Student: The target is UPF0102 protein XU08_C0002G0095 from Katanobacteria: MDIGSYGENLARKFLEKKGFKLIEKNFKTPRWGEIDLVMRDGDTLVFVEVKTRSGSAAMLYGGPLGSINYHKMKSIQRAAQFFISSKNLNQEAARLDAVSIIVPDTGEPEIEHFPSISKL

The starting binder is a nanobody, numbered sequentially along its chain: QVQLVESGGGLVQAGGSLRLSCAASGFIFSKYLMGWYRQAPGKQRELVAAIFGDGNTGYADFVKGRFTISRGNAKNTVYLQMNSLSVEDTAVYYCATLVINADGGLVRLYWGQGTQVTVSS

The two are predicted to dock like this:
């Protein structure tokens, strides 16, 4: 299992413990990459970006979410809108969340959930 | 208040081409995703193509290479150029927009009334 898939599984389980329900994982889009996790928090549809890094990489880029820049955020927003359109969903409350996972050389992974990093 | 009016449908022979138009009003056209959907008899409505306000496009897998979505922001119009049509493309085609509330909390799809496309063999 690569580090990205490992992190996505950890993020899913973490959010499920918070009461989220999984809707879909790894939803592919034509040109905006894939959505790591699509979950539901109560009545709200939540699109989750999972950022998994080693401890040293997290320190290098100076933040728990690392390198989510404007263009990446825009790409995630487009992918979320494409998901909603492709599934013919209507009257949905929706948001974008992030989960940071830092995997140390030894010990347990550090998991942090950042709700509402962007609106759609 | 949102209004979407499709035109350009009709009868065409297989291998032929059609260009659909959708005139939009009642919202800020350049802000929202516009799309074309289709519904064949007995089937669920499915996305054909989408275009964002900045011109980025996406297509359903079955469309690849045959259809092109575009938008004319000066005319508040979205287009679907359909080439190499086959009988399987026979459907009512709907224009749609995905409107997001100002705070980003609620999304809604709005539909036009549709235009019939019939492809004869």
């Amino acid at each position: 299992m690569d580090i990205g898939s490992y992190g996505e599984n950890l993020a899913r389980k973490f959010l499920e413990k918070k009461g989220f329900k999984l809707i879909e994982k790894n939803f592919k889009t034509p040109r905006w990459g894939e959505i790591d996790l699509v979950m539901r928090d109560g009545d709200t549809l939540v699109f989750v970006e999972v950022k998994t890094r080693s401890g040293s990489a997290a320190m290098l880029y100076g933040g728990p979410l690392g390198s989510i820049n404007y263009h990446k955020m825009k790409s995630i927003q487009r992918a979320a809108q494409f998901f909603i359109s492709s599934k013919n969903l209507n009257q949905e409350a929706a948001r974008l969340d992030a989960v940071s996972i830092i995997v140390p050389d030894t010990g347990e992974p550090e998991i942090e959930h950042f709700p509402s990093i962007s609106k759609l | 208040q949102v209004q979407l009016v499709e035109s350009g449908g009709g009868l065409v022979q297989a291998g032929g081409s059609l260009r659909l138009s959708c005139a939009a009003s009642g919202f800020i056209f350049s802000k929202y995703l516009m799309g074309w959907y289709r519904q064949a008899p007995g089937k669920q409505r499915e996305l054909v193509a989408a275009i964002f306000g900045d011109g980025n496009t996406g297509y359903a897998d079955f469309v690849k290479g045959r259809f092109t979505i575009s938008r004319g922001n000066a005319k508040n119009t979205v287009y679907l150029q359909m080439n190499s049509l086959s009988v399987e493309d026979t459907a009512v085609y709907y224009c749609a927009t995905l409107v997001i509330n100002a705070d980003g909390g609620l999304v809604r799809l709005y539909w036009g009334q549709g235009t019939q496309v019939t492809v004869s063999s």

Tutor: Every structure and binding effect here is computed, not measured.

Student: Does the binder mutant L98H+R108L retain less affinity than the starting design?

Tutor: Yes, it is predicted to retain less. In the starting CDR3, L98 rests against target Q81 and R108 against target Q91. The mutant has no reliable pose, so neither mutation can be singled out.

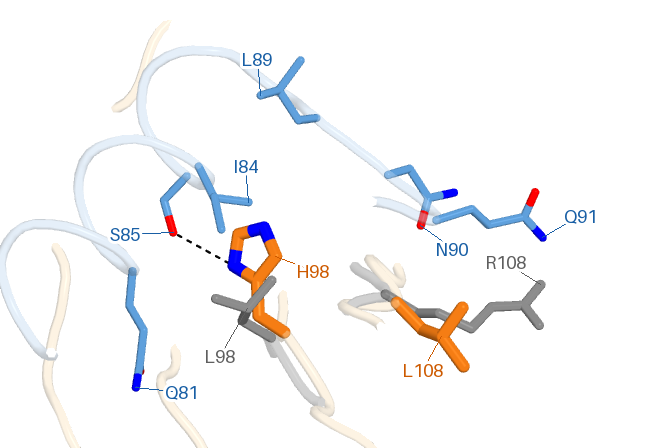
L98H+R108L near target Q81 and Q91, with old side chains gray, new ones orange and target residues blue. Dashes in these pictures mark polar contacts in a single prediction; only those that persist from model to model count as bonds in the text.

Student: Would you keep D103E or drop it?

Tutor: Either way; predicted binding hardly shifts, and D103 stays. Both residues hydrogen-bond to target K119 through their backbone, which probably makes side-chain length unimportant. Binder T57 also gains a backbone bond to target R31, without evident benefit.

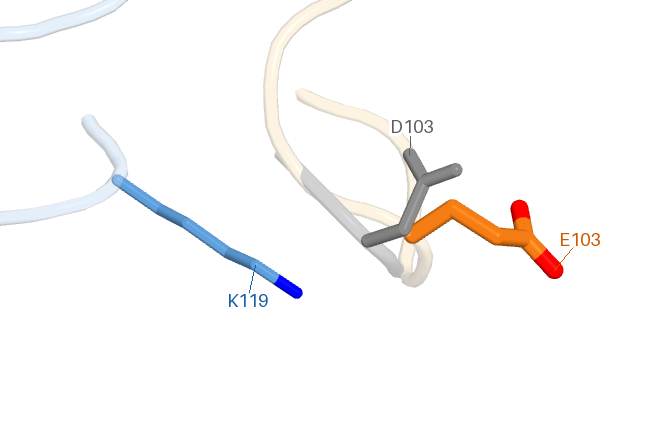
D103E beside target K119.

Student: Where does F52V land relative to the starting design?

Tutor: Far below it in predicted binding. F52, in CDR2, lies against target W32, R78 and Q81. The mutant cannot be placed with confidence, and valine is plausibly too short to cover that surface.

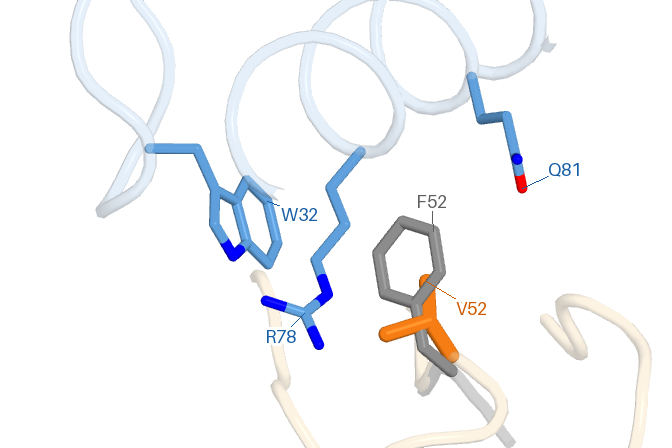
F52V laid onto the earlier pose, with target W32, R78 and Q81.

Student: I need a binder at least as good as the start. Does F52A+D54W clear that bar?

Tutor: No, it is predicted to fall far short. It gives up both the F52 ring and the salt bridge from binder D54 to target R78, and no dependable pose emerges. Either loss could matter.

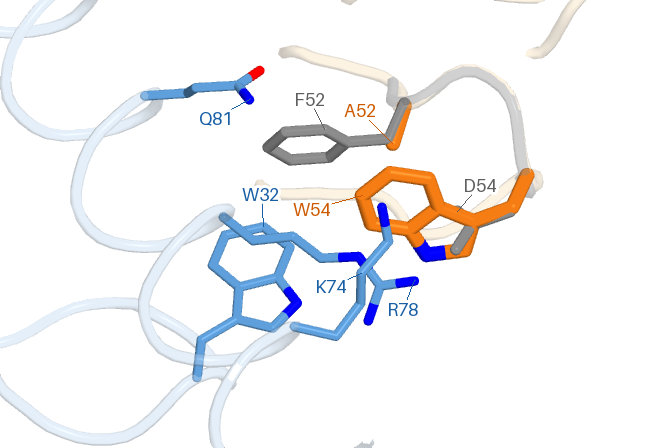
F52A+D54W laid onto the earlier pose, with target W32, K74, R78 and Q81.

Student: Does L33D retain less affinity than the start?

Tutor: Yes, far less in the model. L33, in CDR1, only grazes target Q81 and S85, and the mutant's pose is uncertain. A charge here may lose contact with water without finding a partner.

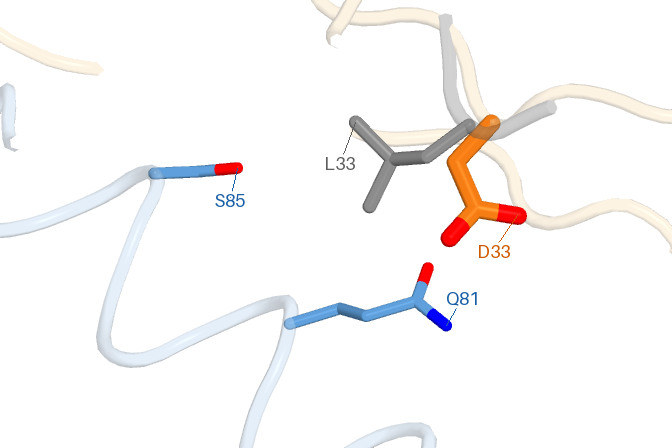
L33D laid onto the earlier pose, with target Q81 and S85.

Student: Would you keep L109R or drop it?

Tutor: Keep it; predicted binding improves, making it the best design so far. L109 touches target N88 and bonds through its backbone to target N90. Arginine keeps both partners, packs against target S85 and N90, and hydrogen-bonds to the backbone of target I84, S85 and L89. Its long side chain, tipped with hydrogen-bond donors, probably suits the carbonyls there.

Elsewhere, binder N56, R108 and W111 gain hydrogen bonds to target R31, Q91 and N90, respectively, while binder L106 and V107 lose some contacts.

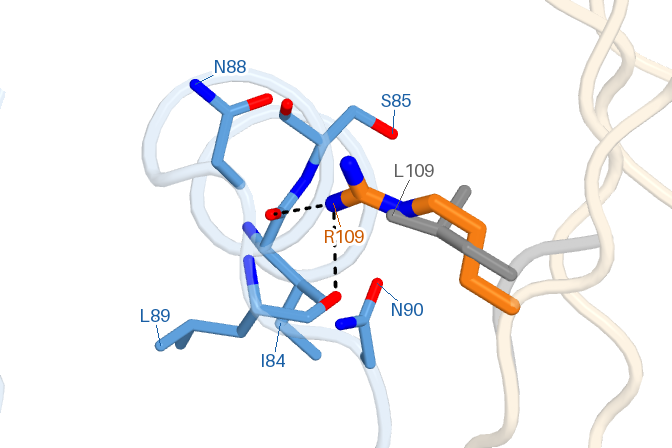
L109R among target I84, S85, N88, L89 and N90.

Student: Where does I100F+R109Y land relative to the best design so far?

Tutor: Far below it, by prediction. I100 sits against target Q81, and tyrosine cannot reproduce arginine's several side-chain hydrogen bonds. Crowding or lost bonds could be responsible, but there is no trustworthy pose to tell us.

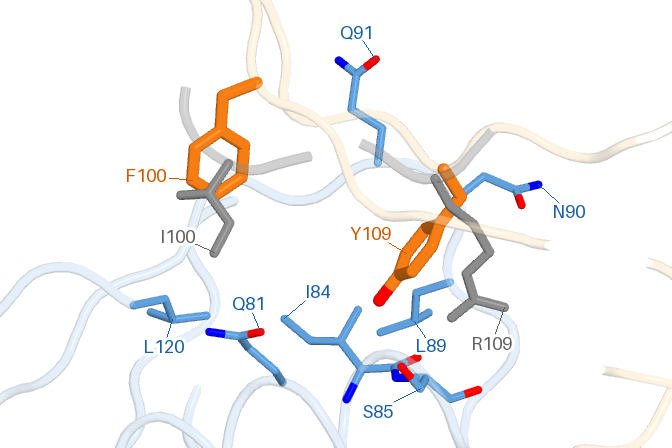
I100F+R109Y laid onto the earlier pose, with target Q81, I84, S85, L89 and L120.

Student: Is R108K at least as good as the best design so far?

Tutor: Yes, it is expected to roughly match it, and R108 stays. Arginine hydrogen-bonds to target Q91, whereas lysine only brushes target N90 and Q91. That bond seems to contribute little.

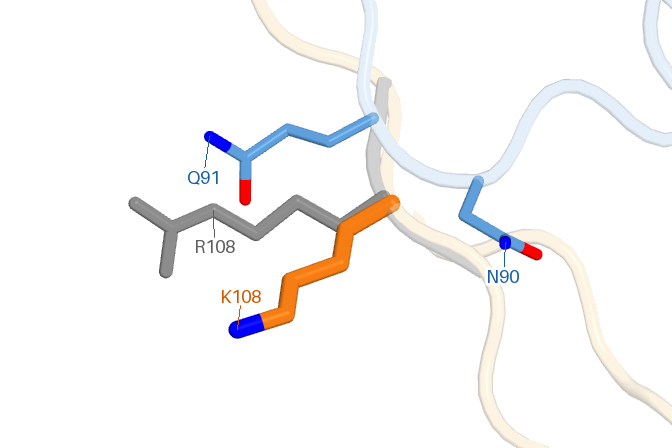
R108K beside target N90 and Q91.

Student: Does F52M retain less affinity than the best design so far?

Tutor: Yes, its computed affinity is lower. Methionine still meets target R78 and Q81 but loses target W32, and binder N56 loses its bond to target R31. Together with F52V, this suggests that the patch favors a broad aromatic ring over other hydrophobic shapes.

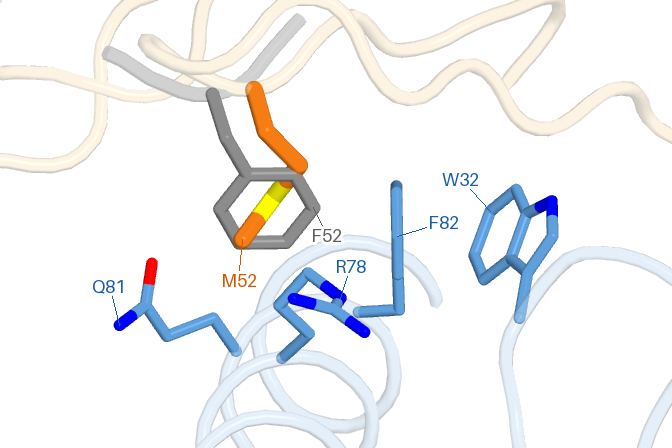
F52M with target W32, R78, Q81 and F82.

Student: Would you keep T57A or drop it?

Tutor: Keep it; modelled binding improves, so it joins L109R. Threonine and alanine both make only glancing contact with target R31 and W32, which leaves the gain unexplained.

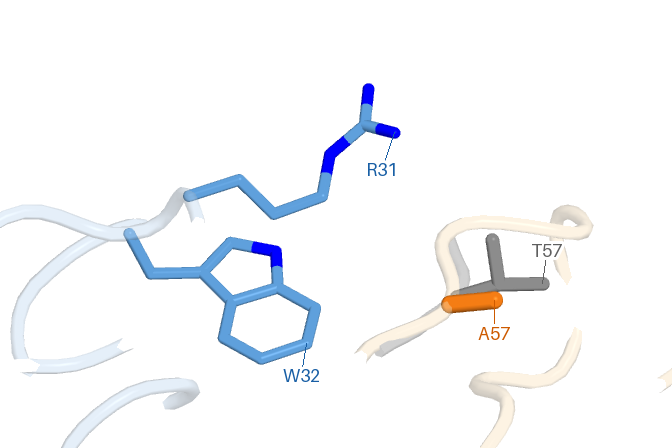
T57A beside target R31 and W32.

Student: Where does G104T land relative to the best design so far?

Tutor: About on par in the prediction, so it is not adopted here. Glycine skims target A94, K119 and L120, and threonine skims only K119. Such light contacts probably count for little.

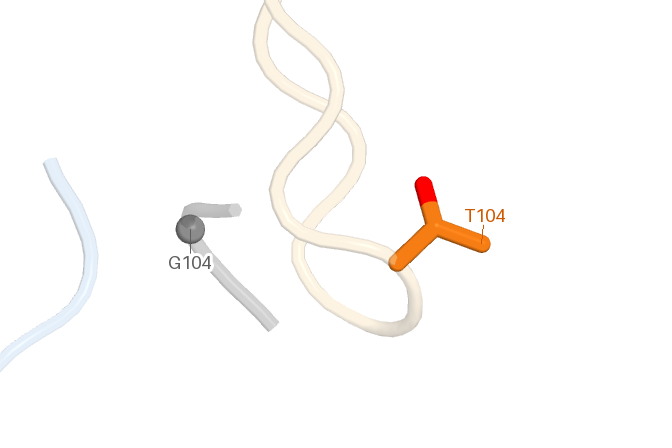
G104T, with the old binder laid onto the new pose and no target residue near enough to draw.

Student: I need to match the best design so far. Does Y59F+R108N clear that bar?

Tutor: No, its predicted binding falls far short. Beforehand, Y59 scarcely reaches target P30 and R108 bonds to target Q91; afterward, no convincing pose is found. Since R108K loses that bond harmlessly, these contacts do not explain so large a drop.

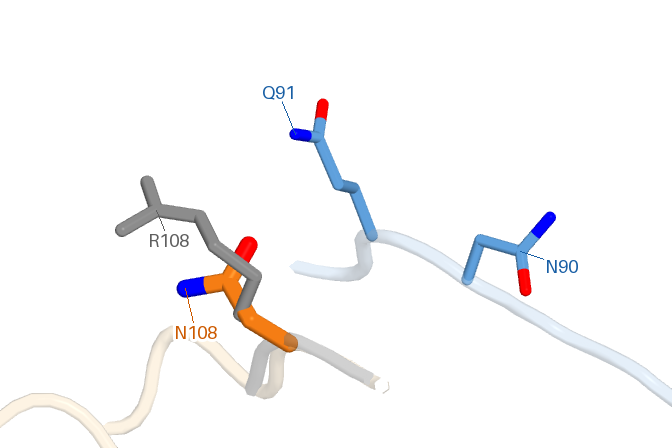
R108N beside target N90 and Q91.

Student: Does G104F+R108T retain less affinity than the best design so far?

Tutor: Yes, less is predicted. T108 preserves the bond to target Q91, and F104 only grazes target A94. Binder R45 loses a backbone bond to target N88, while binder A57 and R109 gain bonds to target R31 and K87. These mixed changes point to no clear cause.

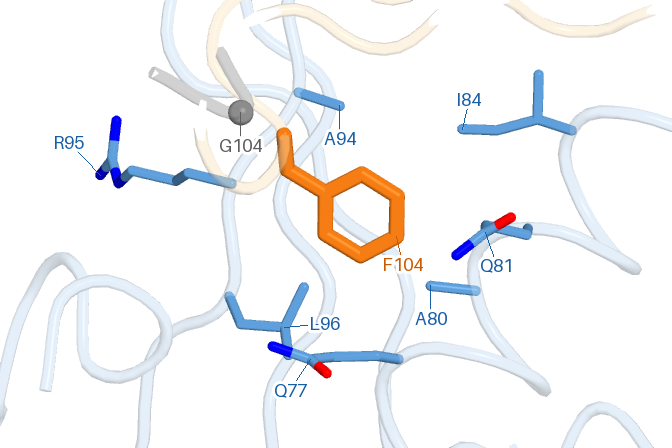
G104F with target Q77, A80, Q81, I84 and A94.

Student: Would you keep N56D+G104T or drop it?

Tutor: Keep it; predicted binding improves, and both mutations carry forward. N56 hydrogen-bonds to target R31 and leans on target W32 and R78. Aspartate forms salt bridges with both arginines and hydrogen-bonds to W32 while still packing against it. Binder D54 adds a salt bridge to target K74, though binder R45 loses its bond to target N88.

T104 makes no lasting contact, and G104T alone is neutral in the same design. The gain therefore probably comes from N56D, which puts a negative charge against a positive patch with almost no change in size.

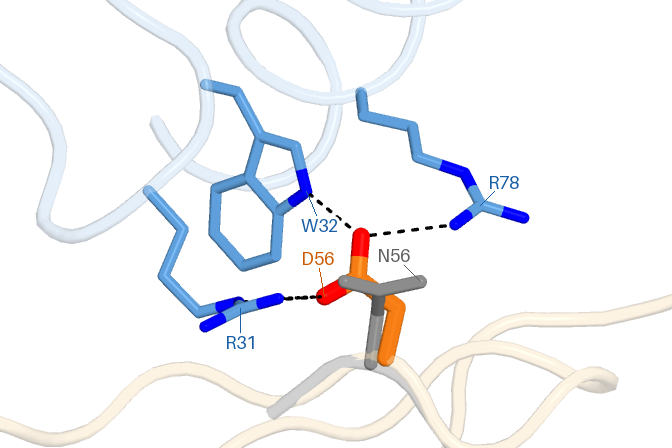
N56D among target R31, W32 and R78.

Student: Where does L33F+Y59V land relative to the best design so far?

Tutor: Far below it in computed binding. Binder position 33 switches from target Q81 to S85, while position 59 still just brushes target P30. Some contacts appear elsewhere, but binder R109 and W111 lose their hydrogen bonds to target N90. The binder may sit differently, though neither mutation is isolated as the cause.

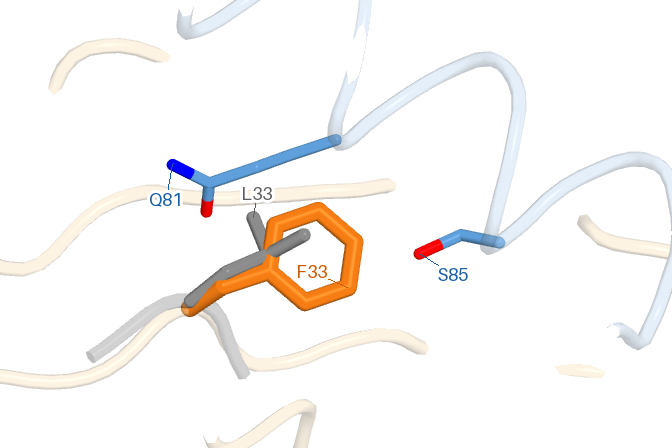
L33F beside target Q81 and S85.

Student: Does F52N+V107R at least match the best design so far?

Tutor: No, it is expected to fall far short. The F52 ring goes, as does V107, which nestles against target I84 and pairs backbone to backbone with target E92. Polar replacements plausibly suit these packing sites poorly, but the mutant's pose is too uncertain to say.

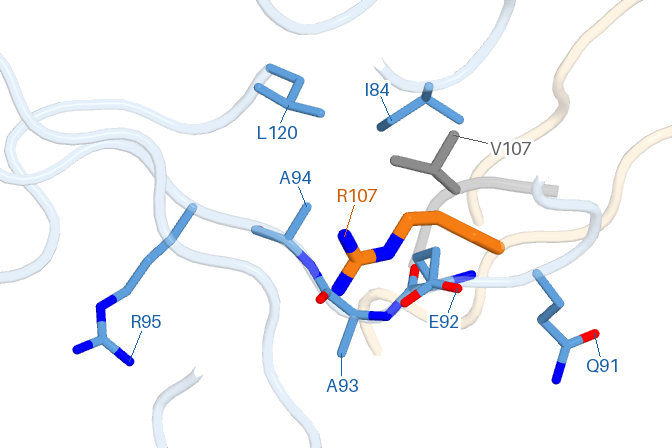
V107R laid onto the earlier pose, with target I84, Q91, E92 and A94.

Student: Does L33F+L98N retain less affinity than the best design so far?

Tutor: Yes, far less by prediction. F33 again trades target Q81 for S85. L98 packs against target Q81 and I84, whereas asparagine hydrogen-bonds to target S85. That bond apparently cannot make up for the packing the two leucines provide.

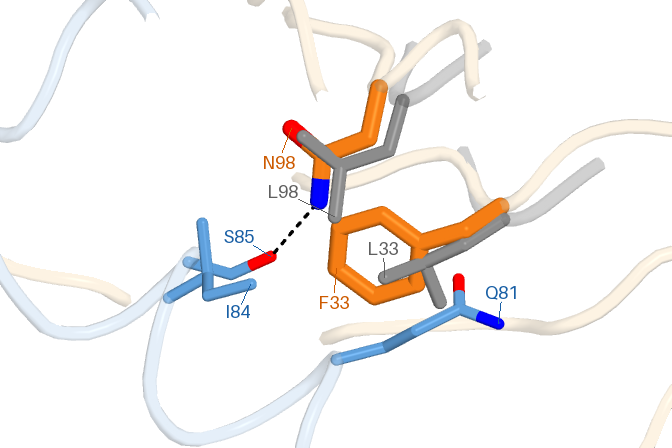
L33F+L98N with target Q81, I84 and S85.

Student: Which design is best overall?

Tutor: The one carrying N56D+T57A+G104T+L109R. Its predicted binding is far better than the start's, with moderate confidence in the modelled interface. Its sequence is: QVQLVESGGGLVQAGGSLRLSCAASGFIFSKYLMGWYRQAPGKQRELVAAIFGDGDAGYADFVKGRFTISRGNAKNTVYLQMNSLSVEDTAVYYCATLVINADTGLVRRYWGQGTQVTVSS

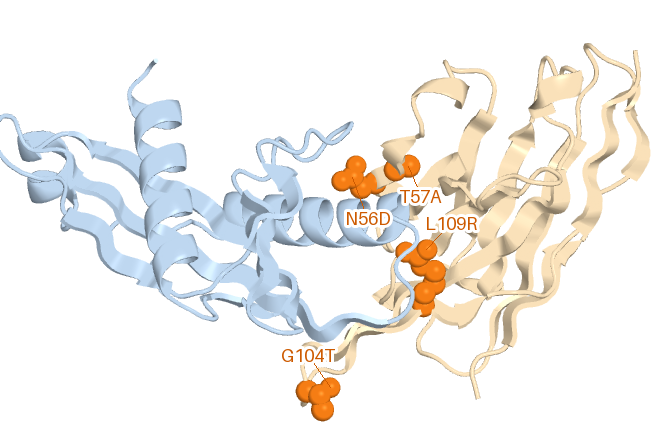
The final complex, with the target pale blue, the binder pale orange and the side chains of N56D+T57A+G104T+L109R as orange spheres.

Student: What does this target want from a binder?

Tutor: In CDR2, the predictions favor an aromatic ring beside acidic residues: F52 against target W32, R78 and Q81, with D54 and D56 facing the positive patch of target R31, K74 and R78. They also prefer alanine to threonine at binder position 57, for unclear reasons.

In CDR3, they favor R109 donating hydrogen bonds to the target backbone at I84 and L89. The favored design also keeps aliphatic L33, L98, I100 and V107 around target Q81 and I84, though that evidence comes mostly from paired mutations. Framework Y37 and L47 contact the target helix around S85 but are untested.

The binder's D103E, G104T and R108K make little predicted difference. The predictions argue against removing the ring at 52 or putting aspartate at 33 and, more tentatively, against swapping the aliphatic residues for polar or bulky aromatic ones.